# Designing a minibinder for ribosomal protein bL9

The target is large ribosomal subunit protein bL9 from Acidobacteriota.

Target sequence: MEVILKQEIRKLGGKGDVVRVANGYARNFLFPKQMALPATAANKKQIEEMRAAADREAARLRGDAAKLAEQLQALTIEITARAGDSDQLFGSVTSRDIAAELETKGYTIDRHKIVLDKPIRMVGEHAVSVHLHRDVNVPLTVNVLAEGREGEEPQEAAAEEGEAVESAAETAEEPPQEETSAPSDAAEAKAE

Starting binder: SILYYFYRVIGYAGPDNPAGQDLRMLYMSLIDILNDEDPDDPNNRKTIDIIIEMMTEAAEEILQ

All structures and outcomes here are computational predictions from a structural model, plausible but not measured or verified by experiment.

## 1. What does D22S+M25P+N43H do to the starting design?

It ranks worse, so the start remains the running best. In the binder's second helix, Asp22 forms a salt bridge with target Lys33 and lies against target Phe29, while Met25 packs on target Phe29, Pro32 and Lys33. Binder Asn43, in the third helix, meets target Arg20. The variant has no reliable pose, but serine removes a charge and proline tends to break helices, so either could contribute.

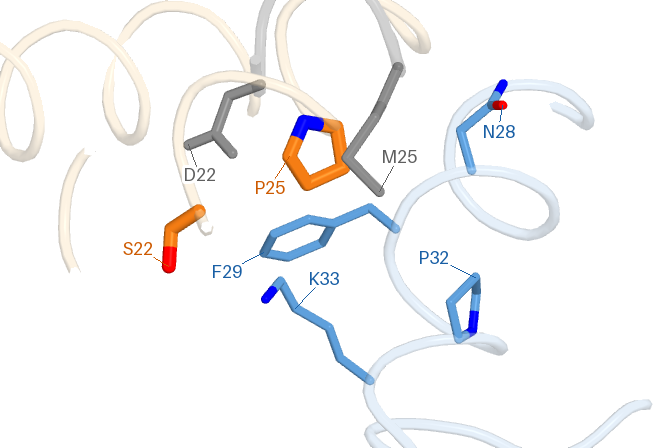
M25P and D22S near target Phe29, Pro32 and Lys33, with old side chains gray, new ones orange and target residues blue. Throughout, dashed lines are the polar contacts of just the one model drawn; only those that persist from model to model count as bonds in the text.

## 2. How does I33E+N44R+M54F fare?

Predicted binding is greatly reduced, and the model cannot place the binder with confidence. Binder Ile33 had covered target Ala22, which Asn44 grazed, and binder Met54 had rested on target Tyr25 and Phe29. A charge beside alanine's methyl group may be costly, as may a rigid ring in place of flexible methionine.

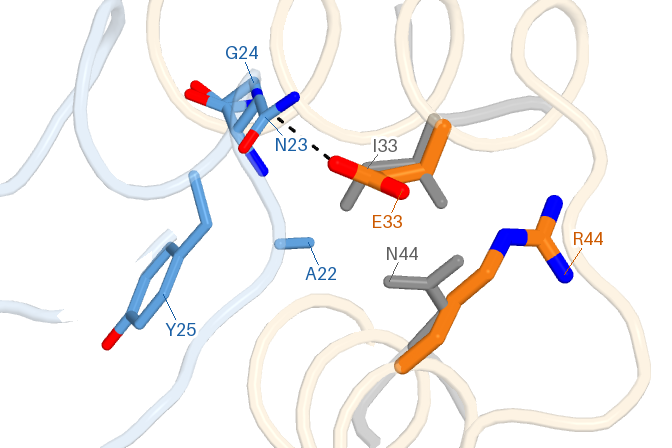
I33E and N44R beside target Ala22, Asn23, Gly24 and Tyr25.

## 3. What follows from M28R+S29A in the second helix?

This variant outperforms the start in silico and becomes the running best. Binder Met28 only brushed target Asn28, whereas arginine packs against it, perhaps because a long, polar-tipped side chain suits that amide. Binder Ala29 gives up serine's hydrogen bond to the target Gly24 backbone. The pose also shifts, so neither swap can take sole credit.

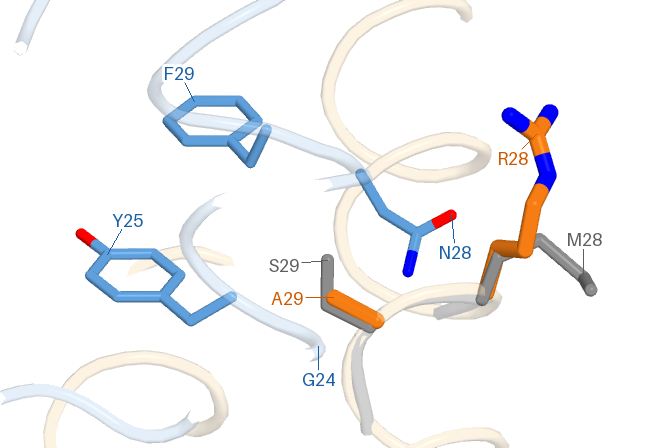
S29A and M28R with target Gly24, Tyr25, Asn28 and Phe29.

## 4. Where does D22E+R28Y+N43L lead?

It is predicted to diminish binding. In a shifted pose, binder Glu22 stays on target Phe29 but lacks the salt bridge to Lys33, and binder Tyr28 scarcely reaches target Asn28. Binder Leu43 adds target Val21 to the Arg20 contact, a gain that the losses may outweigh.

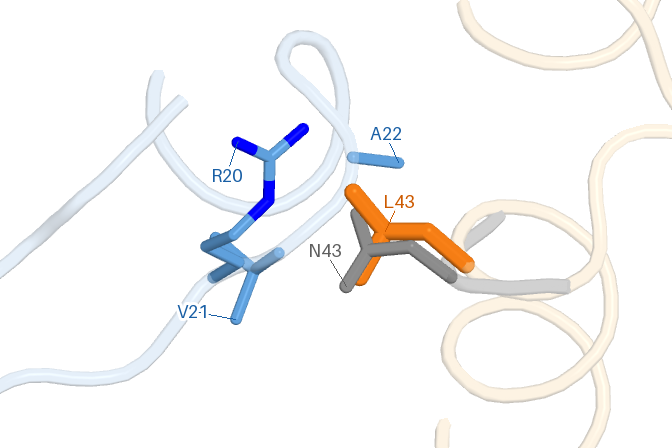
N43L next to target Arg20, Val21 and Ala22.

## 5. What comes of E37M+K46F+E57R?

The variant ranks far worse and finds no dependable pose. Glu37, in a binder loop, had hydrogen-bonded to the backbone of target Asn23 and Gly24, a role methionine is ill suited to. Binder Glu57 had paired with target Arg10, which an arginine would probably repel. Binder Lys46 had little contact to lose, only skimming target Lys11.

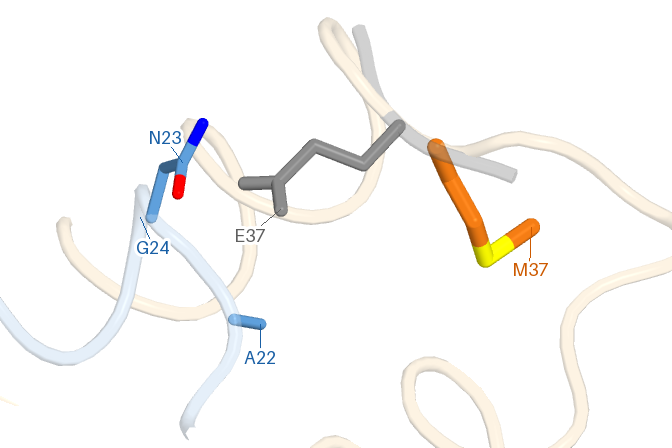
E37M near target Ala22, Asn23 and Gly24, with the variant laid onto the earlier design's pose.

## 6. How does the model judge A29S+D41E+M54Q?

Predicted binding is improved, and all three swaps enter the running best. Binder Ser29 restores the hydrogen bond to the target Gly24 backbone. Binder Gln54 trades methionine's packing on target Tyr25 and Phe29 for a hydrogen bond to Tyr25, whose hydroxyl can pair with an amide. Binder loop position 41 has no lasting contact either way, so the two hydrogen bonds are the likelier explanation.

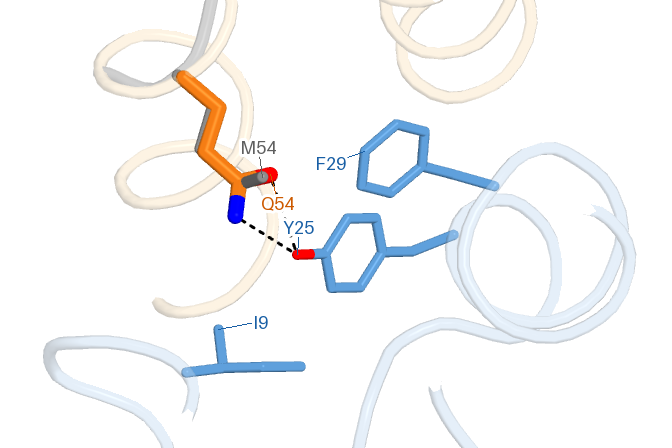
M54Q among target Ile9, Tyr25 and Phe29.

## 7. What is the effect of D22A+N43D+Q54R?

By the model, this variant is much less likely to bind. Binder Asp43 gains a salt bridge with target Arg20. However, binder Ala22 loses the bridge to target Lys33 and most of the Phe29 contact, and binder Arg54 loses the hydrogen bond to target Tyr25 while approaching positively charged Arg10. The new ion pair apparently cannot compensate.

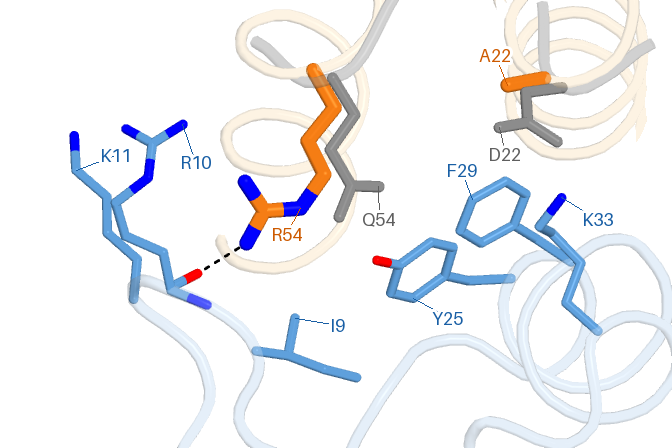
Q54R and D22A with target Ile9, Arg10, Lys11, Tyr25, Phe29 and Lys33.

## 8. What happens with N43V+R45K in the third helix?

The pair is predicted to boost binding and is carried forward. Binder Val43 packs on target Val21 as well as Arg20, plausibly because a compact nonpolar group suits this strand. Leucine made the same contacts in variant 4, where other swaps may have masked a benefit. Binder position 45 has no stable contact before or after, though an indirect effect remains possible.

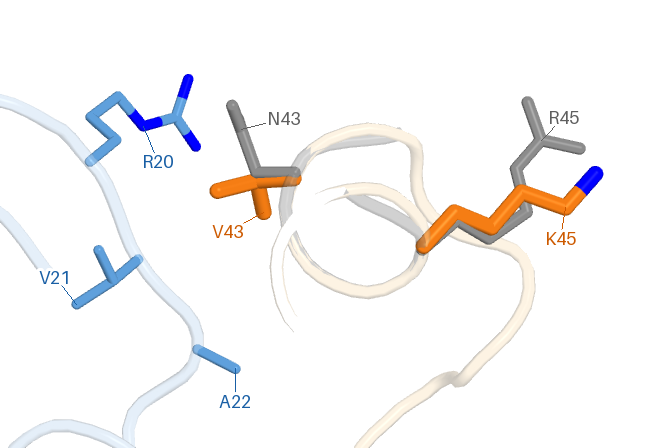
N43V and R45K shown with target Arg20, Val21 and Ala22.

## 9. What does L26V+E53R bring?

It underperforms badly in silico, with no trustworthy pose. Binder Leu26 had packed on target Tyr25 and Phe29, rings that the shorter valine may struggle to reach. Binder Glu53 had formed salt bridges with target Arg10 and Lys11, so reversing its charge probably turns attraction into repulsion.

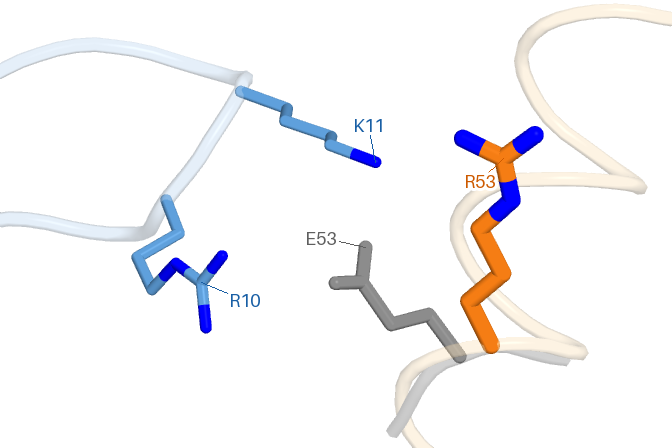
E53R near target Arg10 and Lys11, with the variant laid onto the earlier design's pose.

## 10. How does M25L+E37I+E41D compare?

It ranks worse than the running best. Binder Leu25 keeps target Phe29 and Lys33 but misses Pro32, which the longer methionine reached. Binder Ile37 cannot make glutamate's hydrogen bonds to the target backbone and loses its packing too. Binder Asp41 gives up only a faint touch on target Arg20, probably the smallest loss.

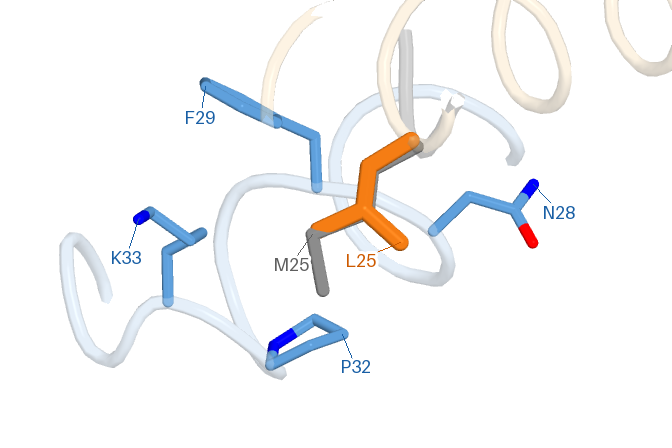
M25L beside target Asn28, Phe29, Pro32 and Lys33.

## 11. And R28F+E53K?

Predicted binding is reduced. Binder Phe28, like tyrosine earlier, hardly meets target Asn28. Binder Lys53 still packs on target Lys11, but now sets one positive charge close to another and forfeits the salt bridges. That fits a preference for an acid here, although the swaps are not separated.

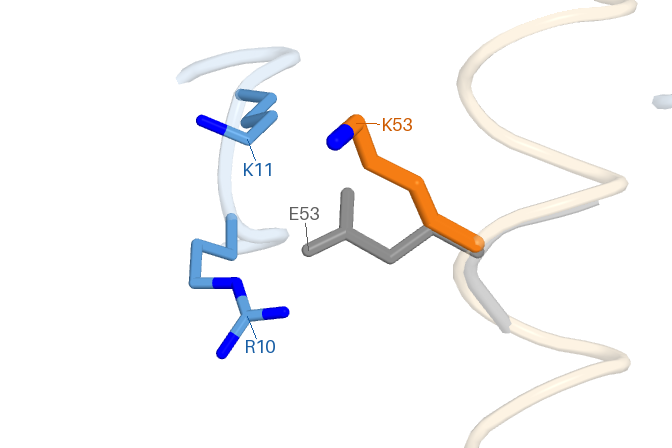
E53K facing target Arg10 and Lys11.

## 12. What if two acids trade lengths, in D32E+E37D?

The model finds this variant less likely to bind. In the binder's second helix, Glu32 keeps aspartate's hydrogen bond to target Asn28 and adds packing on Gly24 and a salt bridge with Arg27. Binder Asp37, however, loses the hydrogen bonds to the target Asn23 and Gly24 backbone, suggesting that reach matters as well as charge. Binder Met25 also slips off target Pro32.

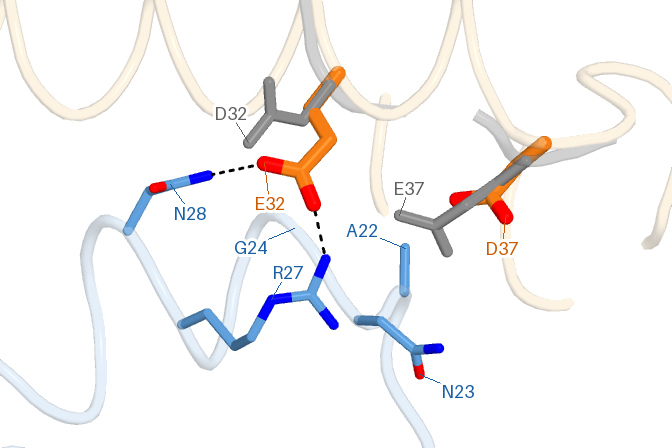
D32E and E37D with target Ala22, Asn23, Gly24, Arg27 and Asn28.

## 13. What does the model make of D22H+E37T?

These swaps are predicted to diminish binding sharply. Binder His22 lies on target Phe29 but forms no salt bridge with Lys33. Binder Thr37 is polar yet seemingly too short, holding no steady contact with the target. Binder Leu26 also loses its packing on target Tyr25.

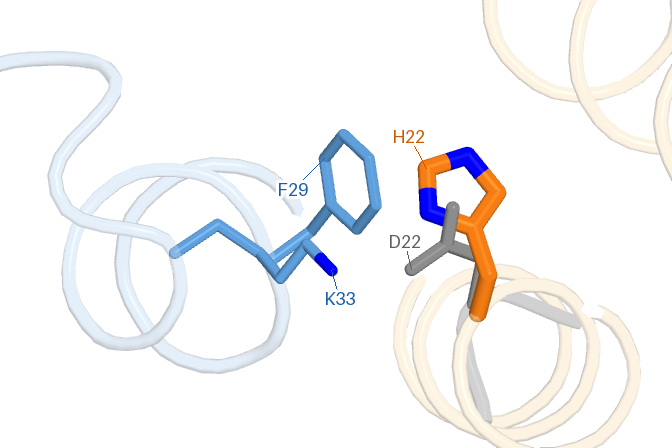
D22H next to target Phe29 and Lys33.

## 14. How does E41R+I50M turn out?

It underperforms in silico. Binder Met50 keeps target Leu12 but exchanges isoleucine's contact with Lys11 for one with Tyr25. Binder Arg41 loses the light touch on target Arg20. Branched isoleucine may fit this spot better, but such modest changes do not clearly explain the result.

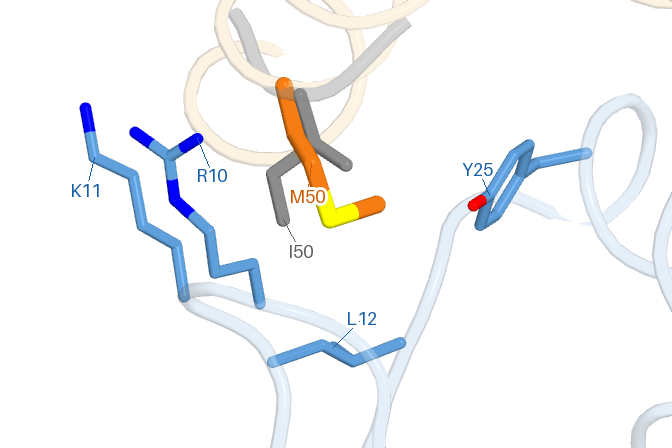
I50M among target Arg10, Lys11, Leu12 and Tyr25.

## 15. What results from R28H+S29N+T47Y?

Predicted binding falls steeply, and the pose becomes uncertain. Binder Thr47 had hydrogen-bonded to the target Ala22 backbone while nestling against Ala22 and Tyr25, a space that may be too tight for tyrosine. The other swaps put at risk binder Arg28's packing on target Asn28 and binder Ser29's bond to target Gly24.

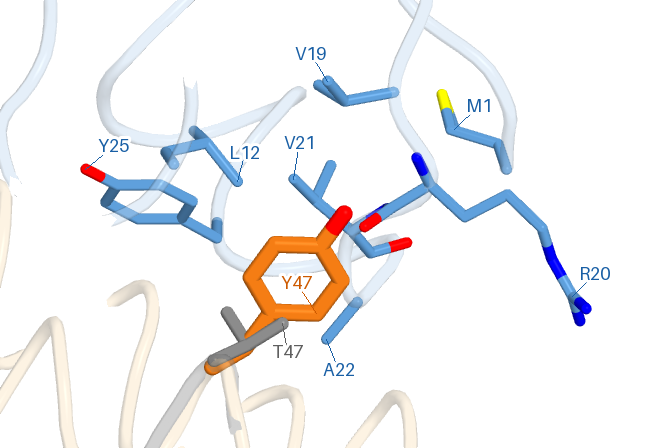
T47Y near target Leu12, Val21, Ala22 and Tyr25, with the variant laid onto the earlier design's pose.

## 16. What about D22E+E41D+E53D?

Predicted binding is essentially unchanged, and the running best stays. Unlike in variant 4, binder Glu22 keeps the salt bridge to target Lys33, though it leaves Phe29. Binder Asp53 pairs with target Lys11 but no longer Arg10. Binder Asp41 has no regular contact, and binder Leu26 comes off target Tyr25. Keeping both acids paired may be what makes these losses tolerable.

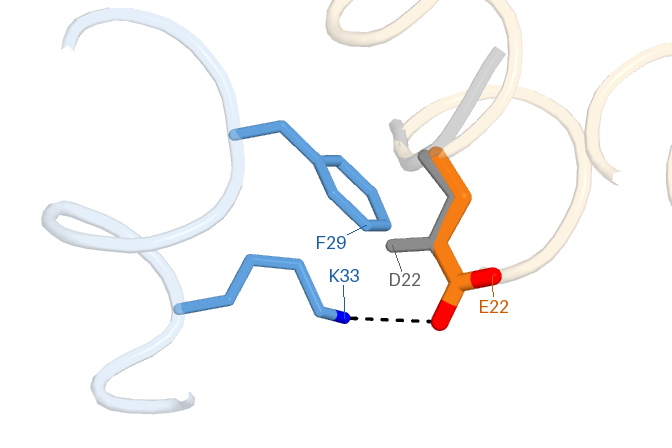
D22E alongside target Phe29 and Lys33.

## 17. Where does D32S+I50N rank?

It ranks far worse, with no convincing pose. Binder Asp32 had hydrogen-bonded to target Asn28, which serine may be too short to do. Binder Ile50 had packed on target Lys11 and Leu12, and polar asparagine is probably a poor partner for their hydrocarbon portions.

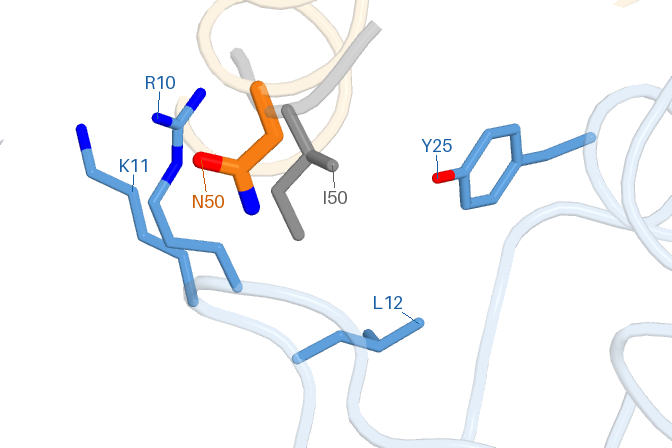
I50N with target Arg10, Lys11, Leu12 and Tyr25.

## 18. What does D32E+K46R change?

It ranks about the same and is not carried forward. Binder Glu32 again engages target Gly24, Arg27 and Asn28. Binder Arg46 hydrogen-bonds to the target Arg20 backbone, where lysine only skimmed Lys11. Binder Arg28 gains a hydrogen bond to target Asn28, while binder Glu37 leaves target Ala22. The added contacts bring no clear benefit, but this result points to E37D as the likelier problem in variant 12.

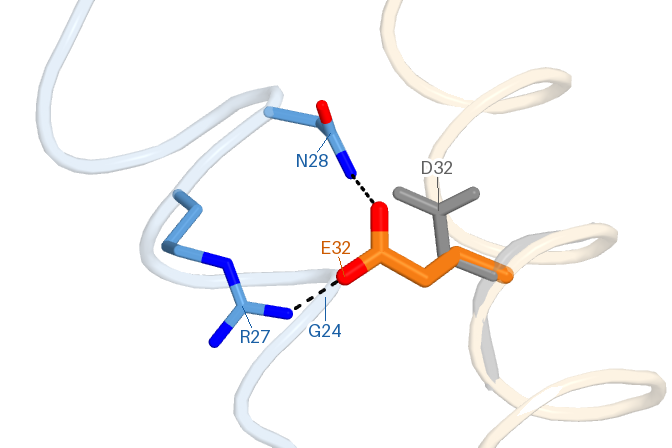
D32E near target Gly24, Arg27 and Asn28.

## The overall best and what the target favors

The best design is variant 8, which differs from the start by M28R+D41E+N43V+R45K+M54Q. It ranks far better than the start and has a confidently predicted interface.

Final binder: SILYYFYRVIGYAGPDNPAGQDLRMLYRSLIDILNDEDPDEPVNKKTIDIIIEQMTEAAEEILQ

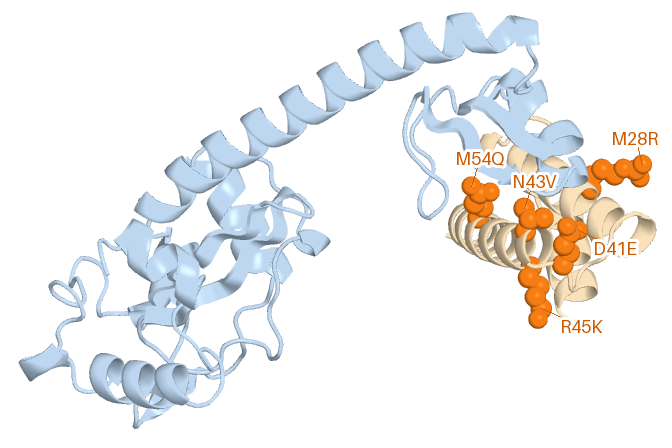
The final complex, with the target pale blue, the binder pale orange and side chains that differ from the start as orange spheres.

Every variant combines swaps, so preferences at single positions are inferences. The predictions favor acids facing the target's positive charges: binder position 22 opposite Lys33, 53 opposite Arg10 and Lys11, and 57 opposite Arg10. They also favor nonpolar packing, with binder Met25, Leu26 and Ile51 around target Tyr25 and Phe29, binder Ile33 on target Ala22, binder Val43 on target Arg20 and Val21, and binder Ile50 on target Lys11 and Leu12.

Polar side chains of suitable length complete the interface. Binder Glu37, Ser29 and Thr47 hold the target backbone from Ala22 to Gly24, and every variant replacing Glu37 ranks lower. Binder Gln54 pairs with target Tyr25, while binder Arg28 and either acid at 32 meet target Asn28.

The predictions argue against positive charges at binder positions 53, 54 and 57, rings at 28 and 47, proline in the second helix, and shorter or nonpolar residues at 37. They also caution against accepting a new contact at the cost of established ones.